# Helix, loop and strand: a minibinder against a Nudix hydrolase

The target was a Nudix hydrolase domain-containing protein from Actinomycetes: MSRIRNIAVGLPVREGHVLALRGSDPARGIEFYRAIGGGIEFGETAEEALRREFREELGCDLDSVELLTVTQNIFTYDARPGHEIAHVFLVSSAYLDAVPLGATLAILDEGSPVEWVPIDALRGGERPLFPEGLVELL

The starting design was a minibinder of 64 residues: MTEEEAIEELLKKAEGGILIEEDGEFYLIIDMPKARIKDRVENEEELRRIKELLRRWRERKRRQ

Predicted starting complex, target first:
């Protein structure tokens, strides 16, 4: 059953880089980055969901959290309709700041790679950042 | 914060840490509770410093 998802995503920013999840879309033949986060569960605020997602995925606490915007994504991916309300946060974490800028993190439960991405490279369009428009906020 | 200080902070929470060699390059692998961090070692001086950090870290873990 199709429904509108509320998601919370966080953008850790450091030294001209943003931490993002690396993904691929075989149907479009592109690689891309996606902001780290996930669905807001019943009874959570967007910030609570964001903090839970970073703990669950990366094992870290966030030292600062600032809401930047709430945006909508209505799309089709892999022949399925999607509709998201994205609560977008600027975040910081001493733990994430200790990760070298050239390093890759692999999330152990999923194996998804996470890395510090130069913001200038995202503006160049080689690998876009999703949800769309987020790079403009950086 | 220096790279050595940053690696030391990561190691405080780490479950494992090791240097590996792949295709003529050295990599530091740090196993965190939720993620594996892989970072390329840039030069011989850095390699030596990382070896010493790992040695000290293993000594501390053995005492726990």
């Amino acid at each position: 059953m199709s429904r509108i998802r509320n998601i919370a995503v966080g953008l850790p920013v450091r030294e001209g880089h943003v931490l993002a999840l690396r993904g691929s879309d075989p149907a479009r033949g592109i690689e891309f980055y996606r902001a780290i986060g996930g669905g807001i569960e019943f009874g959570e605020t967007a910030e609570e969901a964001l903090r839970r997602e970073f703990r669950e995925e990366l094992g870290c606490d966030l030292d600062s959290v600032e809401l930047l915007t709430v945006t909508q994504n209505i799309f089709t991916y892999d022949a399925r309709p999607g509709h998201e309300i994205a609560h977008v946060f600027l975040v910081s974490s001493a733990y994430l700041d200790a990760v070298p800028l050239g390093a890759t993190l692999a999330i152990l439960d999923e194996g998804s790679p996470v890395e510090w991405v130069p913001i200038d490279a995202l503006r160049g369009g080689e690998r876009p950042l999703f949800p769309e428009g987020l790079v403009e906020l950086l | 914060m220096t790279e050595e200080e940053a690696i030391e902070e990561l190691l405080k929470k780490a479950e494992g840490g090791i240097l590996i060699e792949e295709d003529g390059e050295f990599y530091l692998i740090i196993d965190m509770p939720k993620a594996r961090i892989k970072d390329r070692v840039e030069n011989e001086e850095e390699l030596r410093r990382i070896k010493e950090l790992l040695r000290r870290w293993r000594e501390r873990k053995r005492r726990q």

The structures here are models, and every effect on binding is a computed judgment drawn from the score of a predicted interface, with nothing measured.

The site ran from a target helix carrying Tyr95 and Ala98, through a loop around Val99 and Pro100, into a strand that included Thr104, Leu105 and Ala106. The binder laid its first helix against the target helix and paired its third strand with the target strand through backbone hydrogen bonds. The binder loop leading into that strand reached the target's Leu58, Gly59, Tyr95 and Leu108.

At each step, a script made one or more swaps in the incumbent, the best design up to that point, and the variant was compared with it.

## The binder's first helix

Step 1, A6I, was far inferior by the score. The binder's Ala6 had rested against the target's Ala98, and with isoleucine there the binder could no longer be placed with confidence. Alanine facing alanine allows a very close approach, so a branched side chain may simply have had no room.

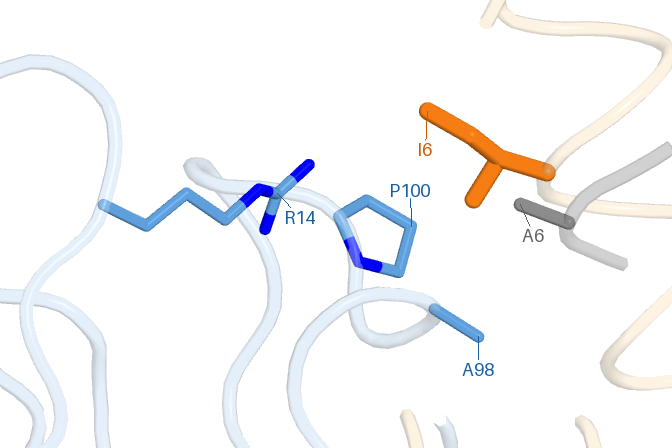
The A6I swap near target Arg14, Ala98 and Pro100, with the old side chain in gray, the new one in orange and the target's residues in blue. Throughout, dashed lines are the polar contacts of just the one model drawn; the description keeps to bonds found in a majority of the models.

One helical turn along, step 2 made L10Y, which was predicted to destabilize the complex severely. The binder's Leu10 had nestled among the target's Tyr95, Ala98 and Val99, a largely nonpolar patch well suited to leucine. The tyrosine variant had no reliable binding mode, perhaps because the patch could not take a longer, rigid side chain with a polar tip.

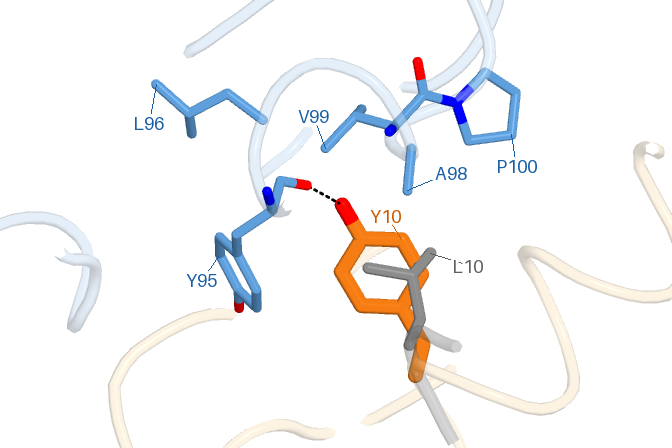
L10Y beside target Tyr95, Leu96, Ala98, Val99 and Pro100.

Step 3 was E9Y, and it proved far superior by the score. The binder's Glu9 had made no lasting contact with the target, whereas Tyr9 lay against Ala94, Tyr95 and Ala98 on the target helix. The ring probably covered nonpolar surface that a charged glutamate had left unused. This variant became the incumbent.

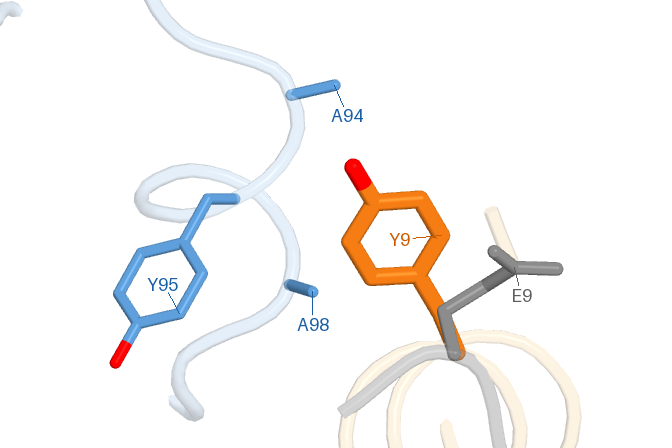
E9Y with target Ala94, Tyr95 and Ala98.

## The paired strands

Step 4 combined I37V/K38R/D39L in the binder's third strand and was predicted to destabilize the complex. Val37 still touched the target's Leu105, and Arg38 kept the backbone hydrogen bond to the target's Thr104. Leu39 met the target's Pro100 and Ala103, as aspartate had, and added Gly102. These contacts do not explain the loss, and no single swap can be blamed. The incumbent stayed.

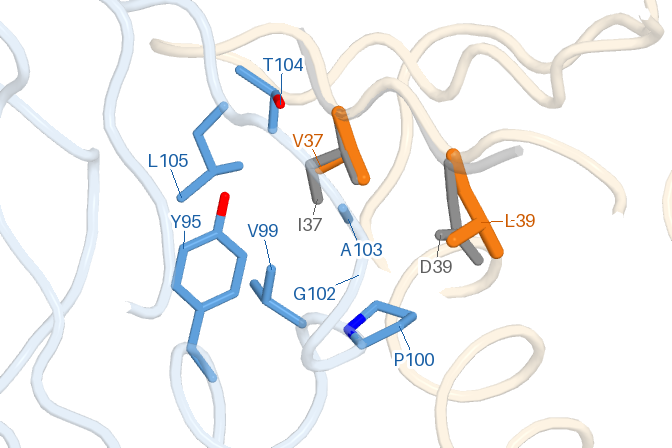
D39L and I37V near target Val99, Pro100, Gly102, Ala103, Thr104 and Leu105.

In step 5, F26L/A35V/K38R came out superior by the score. The binder's Ala35 had only grazed the target, but Val35 settled against the target's Leu58, Leu105, Ala106 and Ile107. Valine favors strands and suits such nonpolar neighbors, which makes it the likeliest contributor, although it was not tested alone. Position 26, in the binder's second strand, had no persistent target contact before or after, and position 38 kept its backbone bond. All three swaps were carried forward.

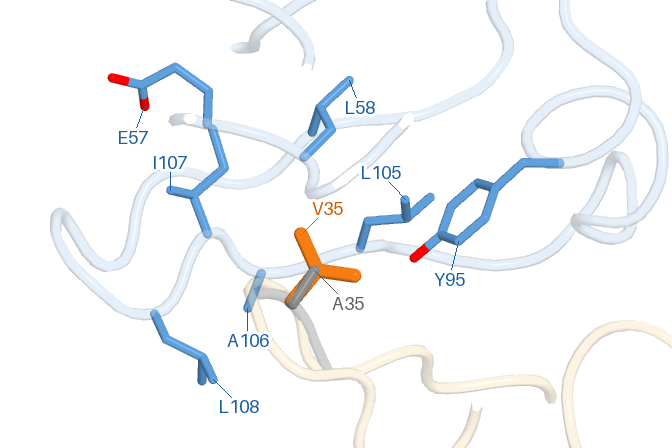
A35V among target residues including Leu58, Leu105, Ala106 and Ile107.

R36T, in step 6, left the score essentially unchanged and was not kept. Binder position 36 formed a hydrogen bond with the target's Ala106 in both versions. That bond joins backbone to backbone, which may be why a long, charged side chain could give way to a short, neutral one.

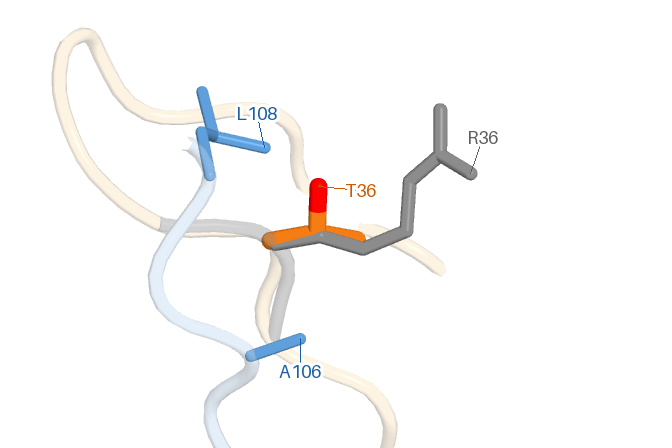
R36T next to target Ala106 and Leu108.

## Around the target's Tyr95 and Ala98

Step 7 made Y9L, with no appreciable change in predicted stability. The binder's Leu9 held on to the target's Tyr95 and Ala98 but did not reach Ala94, while the binder's Ile37 shifted from the target's Leu105 to Val99. Together with step 3, this suggests that position 9 benefited from nonpolar bulk, aromatic or otherwise. Tyr9 remained in the incumbent.

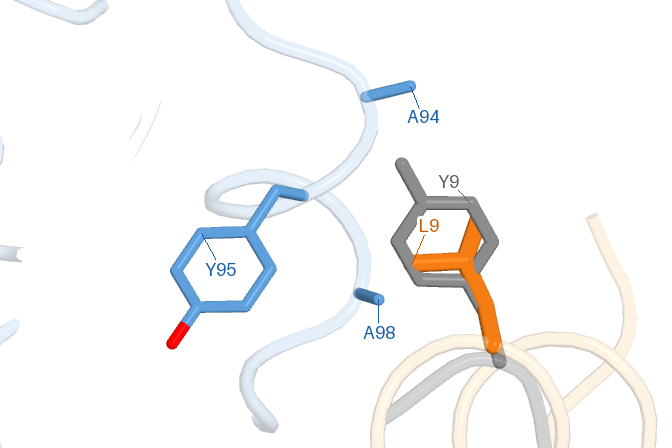
Y9L facing target Ala94, Tyr95 and Ala98.

The swap in step 8, A6G, was predicted to stabilize the complex. The binder's Gly6 only brushed the target's Ala98, where alanine had made fuller contact, but new contacts appeared elsewhere: binder Glu3 with target Pro100, and binder Ile37 with target Val99.

Glycine usually costs a helix some stability. Here, removing a methyl group may have let the binder settle more snugly, a reading that also fits the poor showing of isoleucine in step 1. Gly6 joined the incumbent.

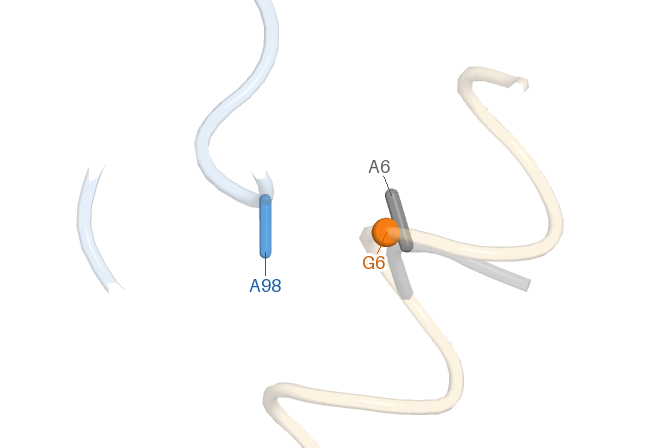
A6G opposite target Ala98.

Step 9 introduced M32L in the binder's loop and scored about level with the incumbent. Leucine leaned on the target's Tyr95 as methionine had, and either offers a nonpolar surface to an aromatic ring. Binder Val35 lost touch with target Leu105, and binder Ile37 with target Val99, at no evident cost. Met32 was retained.

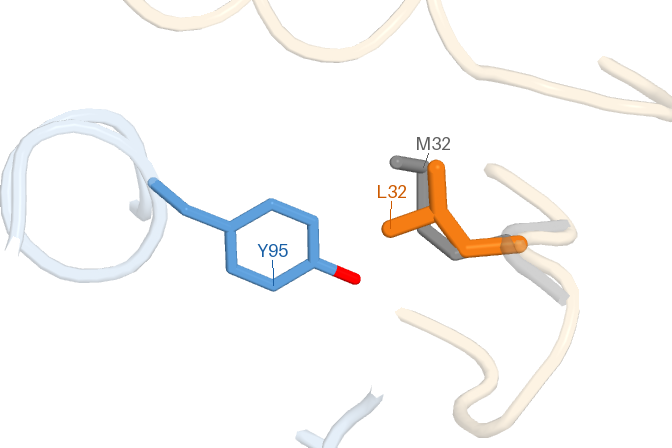
M32L beside target Tyr95.

## The third strand and its surroundings

Step 10 spread L10V/K34D/R38F across the binder's helix, loop and strand, and the result was far inferior by the score. In the incumbent, Leu10 touched the target's Ala98 and Val99, and Arg38 bonded through its backbone to the target's Thr104. Lys34 lay along the target's Glu56, Leu58 and Gly59 while making a backbone bond to Leu108.

The variant could not be positioned reliably and was dropped. Aspartate may have been repelled by the target's acidic Glu56, Glu57 and Asp109. Valine is also shorter than leucine and less at home in a helix, however, and the effects of the three swaps cannot be separated.

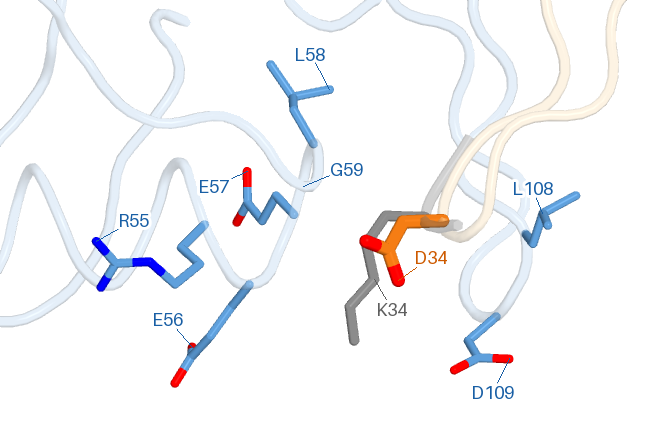
K34D with target Arg55 through Gly59, Leu108 and Asp109.

Step 11 tried D39L alone, and its predicted effect was neutral. As in step 4, the binder's Leu39 added the target's Gly102 to the existing contacts with Pro100 and Ala103. Meanwhile, binder Ile37 parted from target Val99. This part of the target loop seemed to have little preference between a charged side chain and a greasy one of similar size, and Asp39 stayed.

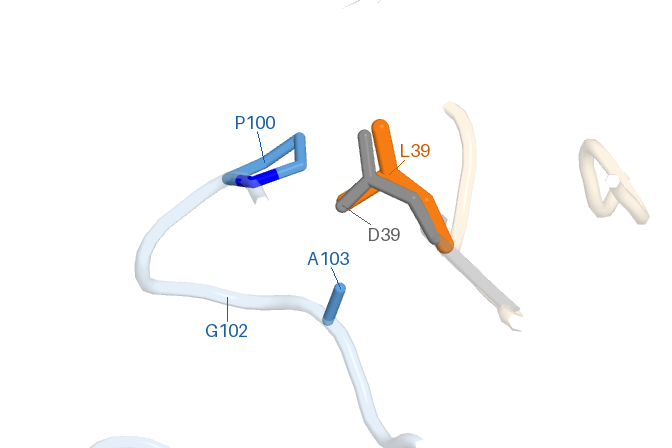
D39L by target Pro100, Gly102 and Ala103.

With G6F/V35F/R36L, step 12 was predicted to destabilize the complex greatly. The binder's Phe6 pressed on the target's Ala98, which glycine had hardly reached. Phe35 kept the target's Leu58 and Leu105 and gained Tyr95, but gave up Ala106 and Ile107. Leu36 preserved the backbone bond to the target's Ala106.

Contacts also vanished near the binder's N-terminus, where Met1, Glu3 and Tyr9 lost the target's Ala98, Pro100 and Ala94, respectively. A ring at position 6 could have wedged the helix away, consistent with steps 1 and 8, though the other swaps may share the blame. None was kept.

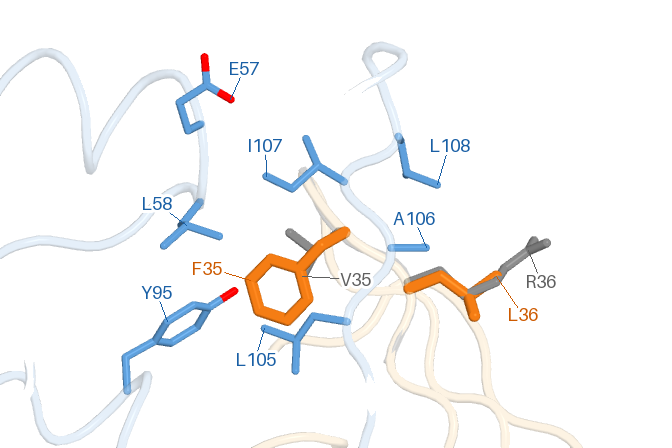
V35F and R36L amid target residues including Leu58, Tyr95, Leu105, Ala106 and Ile107.

Step 13, M1P/I37V/D39L, was neither superior nor inferior by the score. At the binder's tip, Pro1 touched the target's Asp97, whereas Met1 had touched Ala98. Val37 kept the target's Leu105 but lost Val99, and Leu39 again picked up the target's Gly102. The same two strand swaps had been part of a losing set in step 4, but both the third swap and the incumbent now differed, so the cause of the contrast is unclear. The incumbent stood.

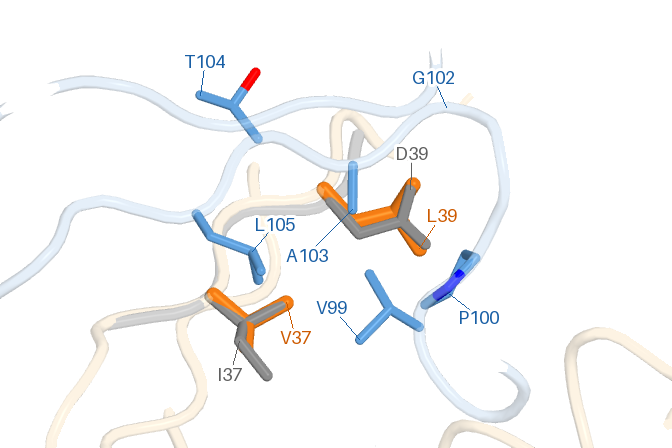
D39L and I37V alongside target Val99, Pro100 and Gly102 through Leu105.

P33V followed in step 14 and was inferior by a wide margin in the score. The binder's Pro33, a loop residue, had only skimmed the target's Leu108, yet the valine variant yielded no trustworthy arrangement of the complex. So faint a contact cannot account for that. Proline restricts the backbone, and it may have held the loop in a shape that lined up the following residues for strand pairing. It stayed in place.

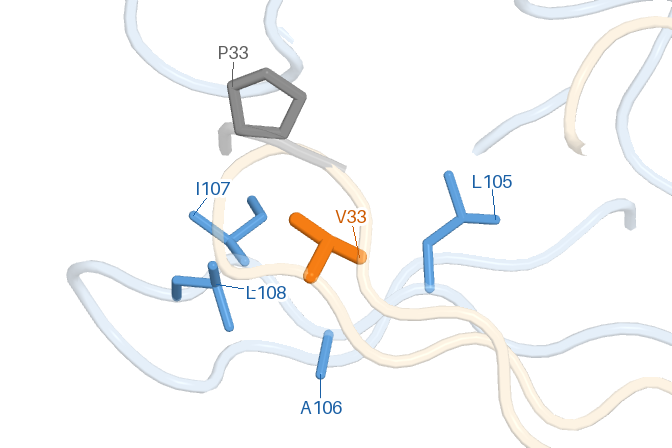
P33V, with the variant laid onto the earlier design's pose, near target Leu105, Ala106, Ile107 and Leu108.

In step 15, R36M made no real difference to predicted stability. The binder's Met36 kept the backbone bond to the target's Ala106, although binder Lys34 slipped away from target Glu56. As with threonine in step 6, the backbone appeared to matter more than the side chain. Arg36 was retained.

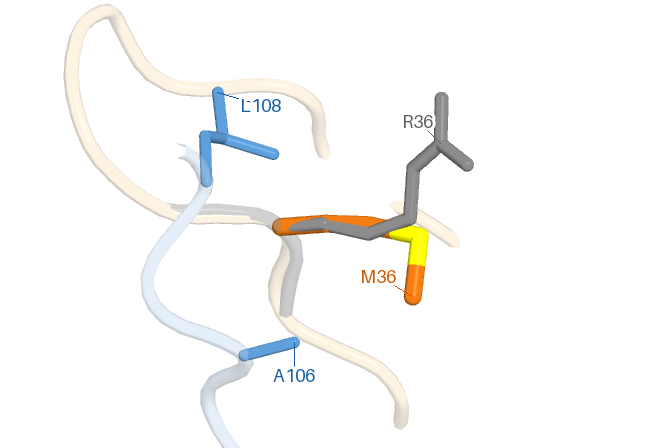
R36M next to target Ala106 and Leu108.

## The helix at the rim of the site

Step 16 made K13N, which roughly tied with the incumbent by the score. Lys13, in the binder's first helix, had made glancing contact with the target's Tyr95, and the shorter asparagine had no consistent partner on the target. That contact probably contributed little, and the swap was not adopted.

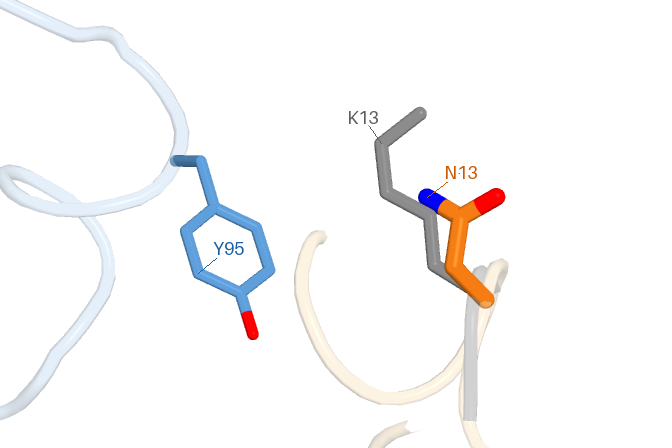
K13N near target Tyr95.

## The interface as a whole

The best design was the incumbent from step 8, which carried A6G/E9Y/F26L/A35V/K38R. It was far superior to the starting design by the score, and its interface was predicted with confidence.

Its sequence was: MTEEEGIEYLLKKAEGGILIEEDGELYLIIDMPKVRIRDRVENEEELRRIKELLRRWRERKRRQ

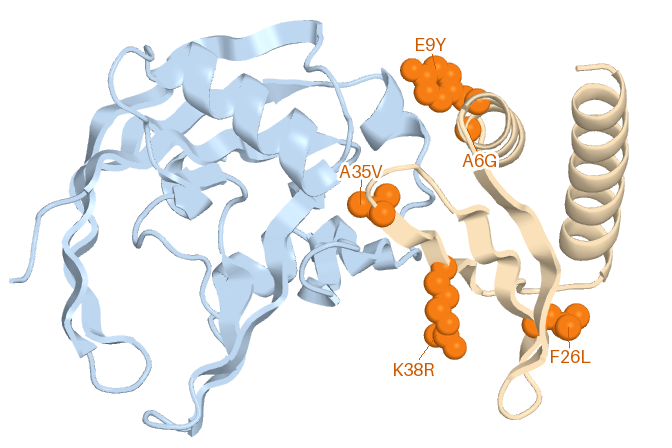
The whole final complex, with the target in pale blue, the binder in pale orange and the side chains that differ from the start as orange spheres.

Against the target helix, the predictions favored a close, nonpolar fit. Binder position 6, opposite the target's Ala98, did best as glycine, while position 9 did well with tyrosine or leucine covering the target's Tyr95 and Ala98. Leucine at binder position 10 and methionine or leucine at 32 completed that patch.

Along the target strand, the favored designs made backbone hydrogen bonds from binder positions 34, 36 and 38 to the target's Leu108, Ala106 and Thr104. Between those bonds, the binder's Val35 and Ile37 supplied branched, nonpolar side chains, though the evidence for Val35 came from combined swaps. Binder positions 13, 36 and 39 tolerated the single swaps tried.

The predictions argued against bulk at binder position 6, tyrosine at 10 and trading Pro33 for valine. Less certainly, since each was tried only alongside other swaps, they also disfavored an acidic residue in place of Lys34 and a large ring in place of Val35.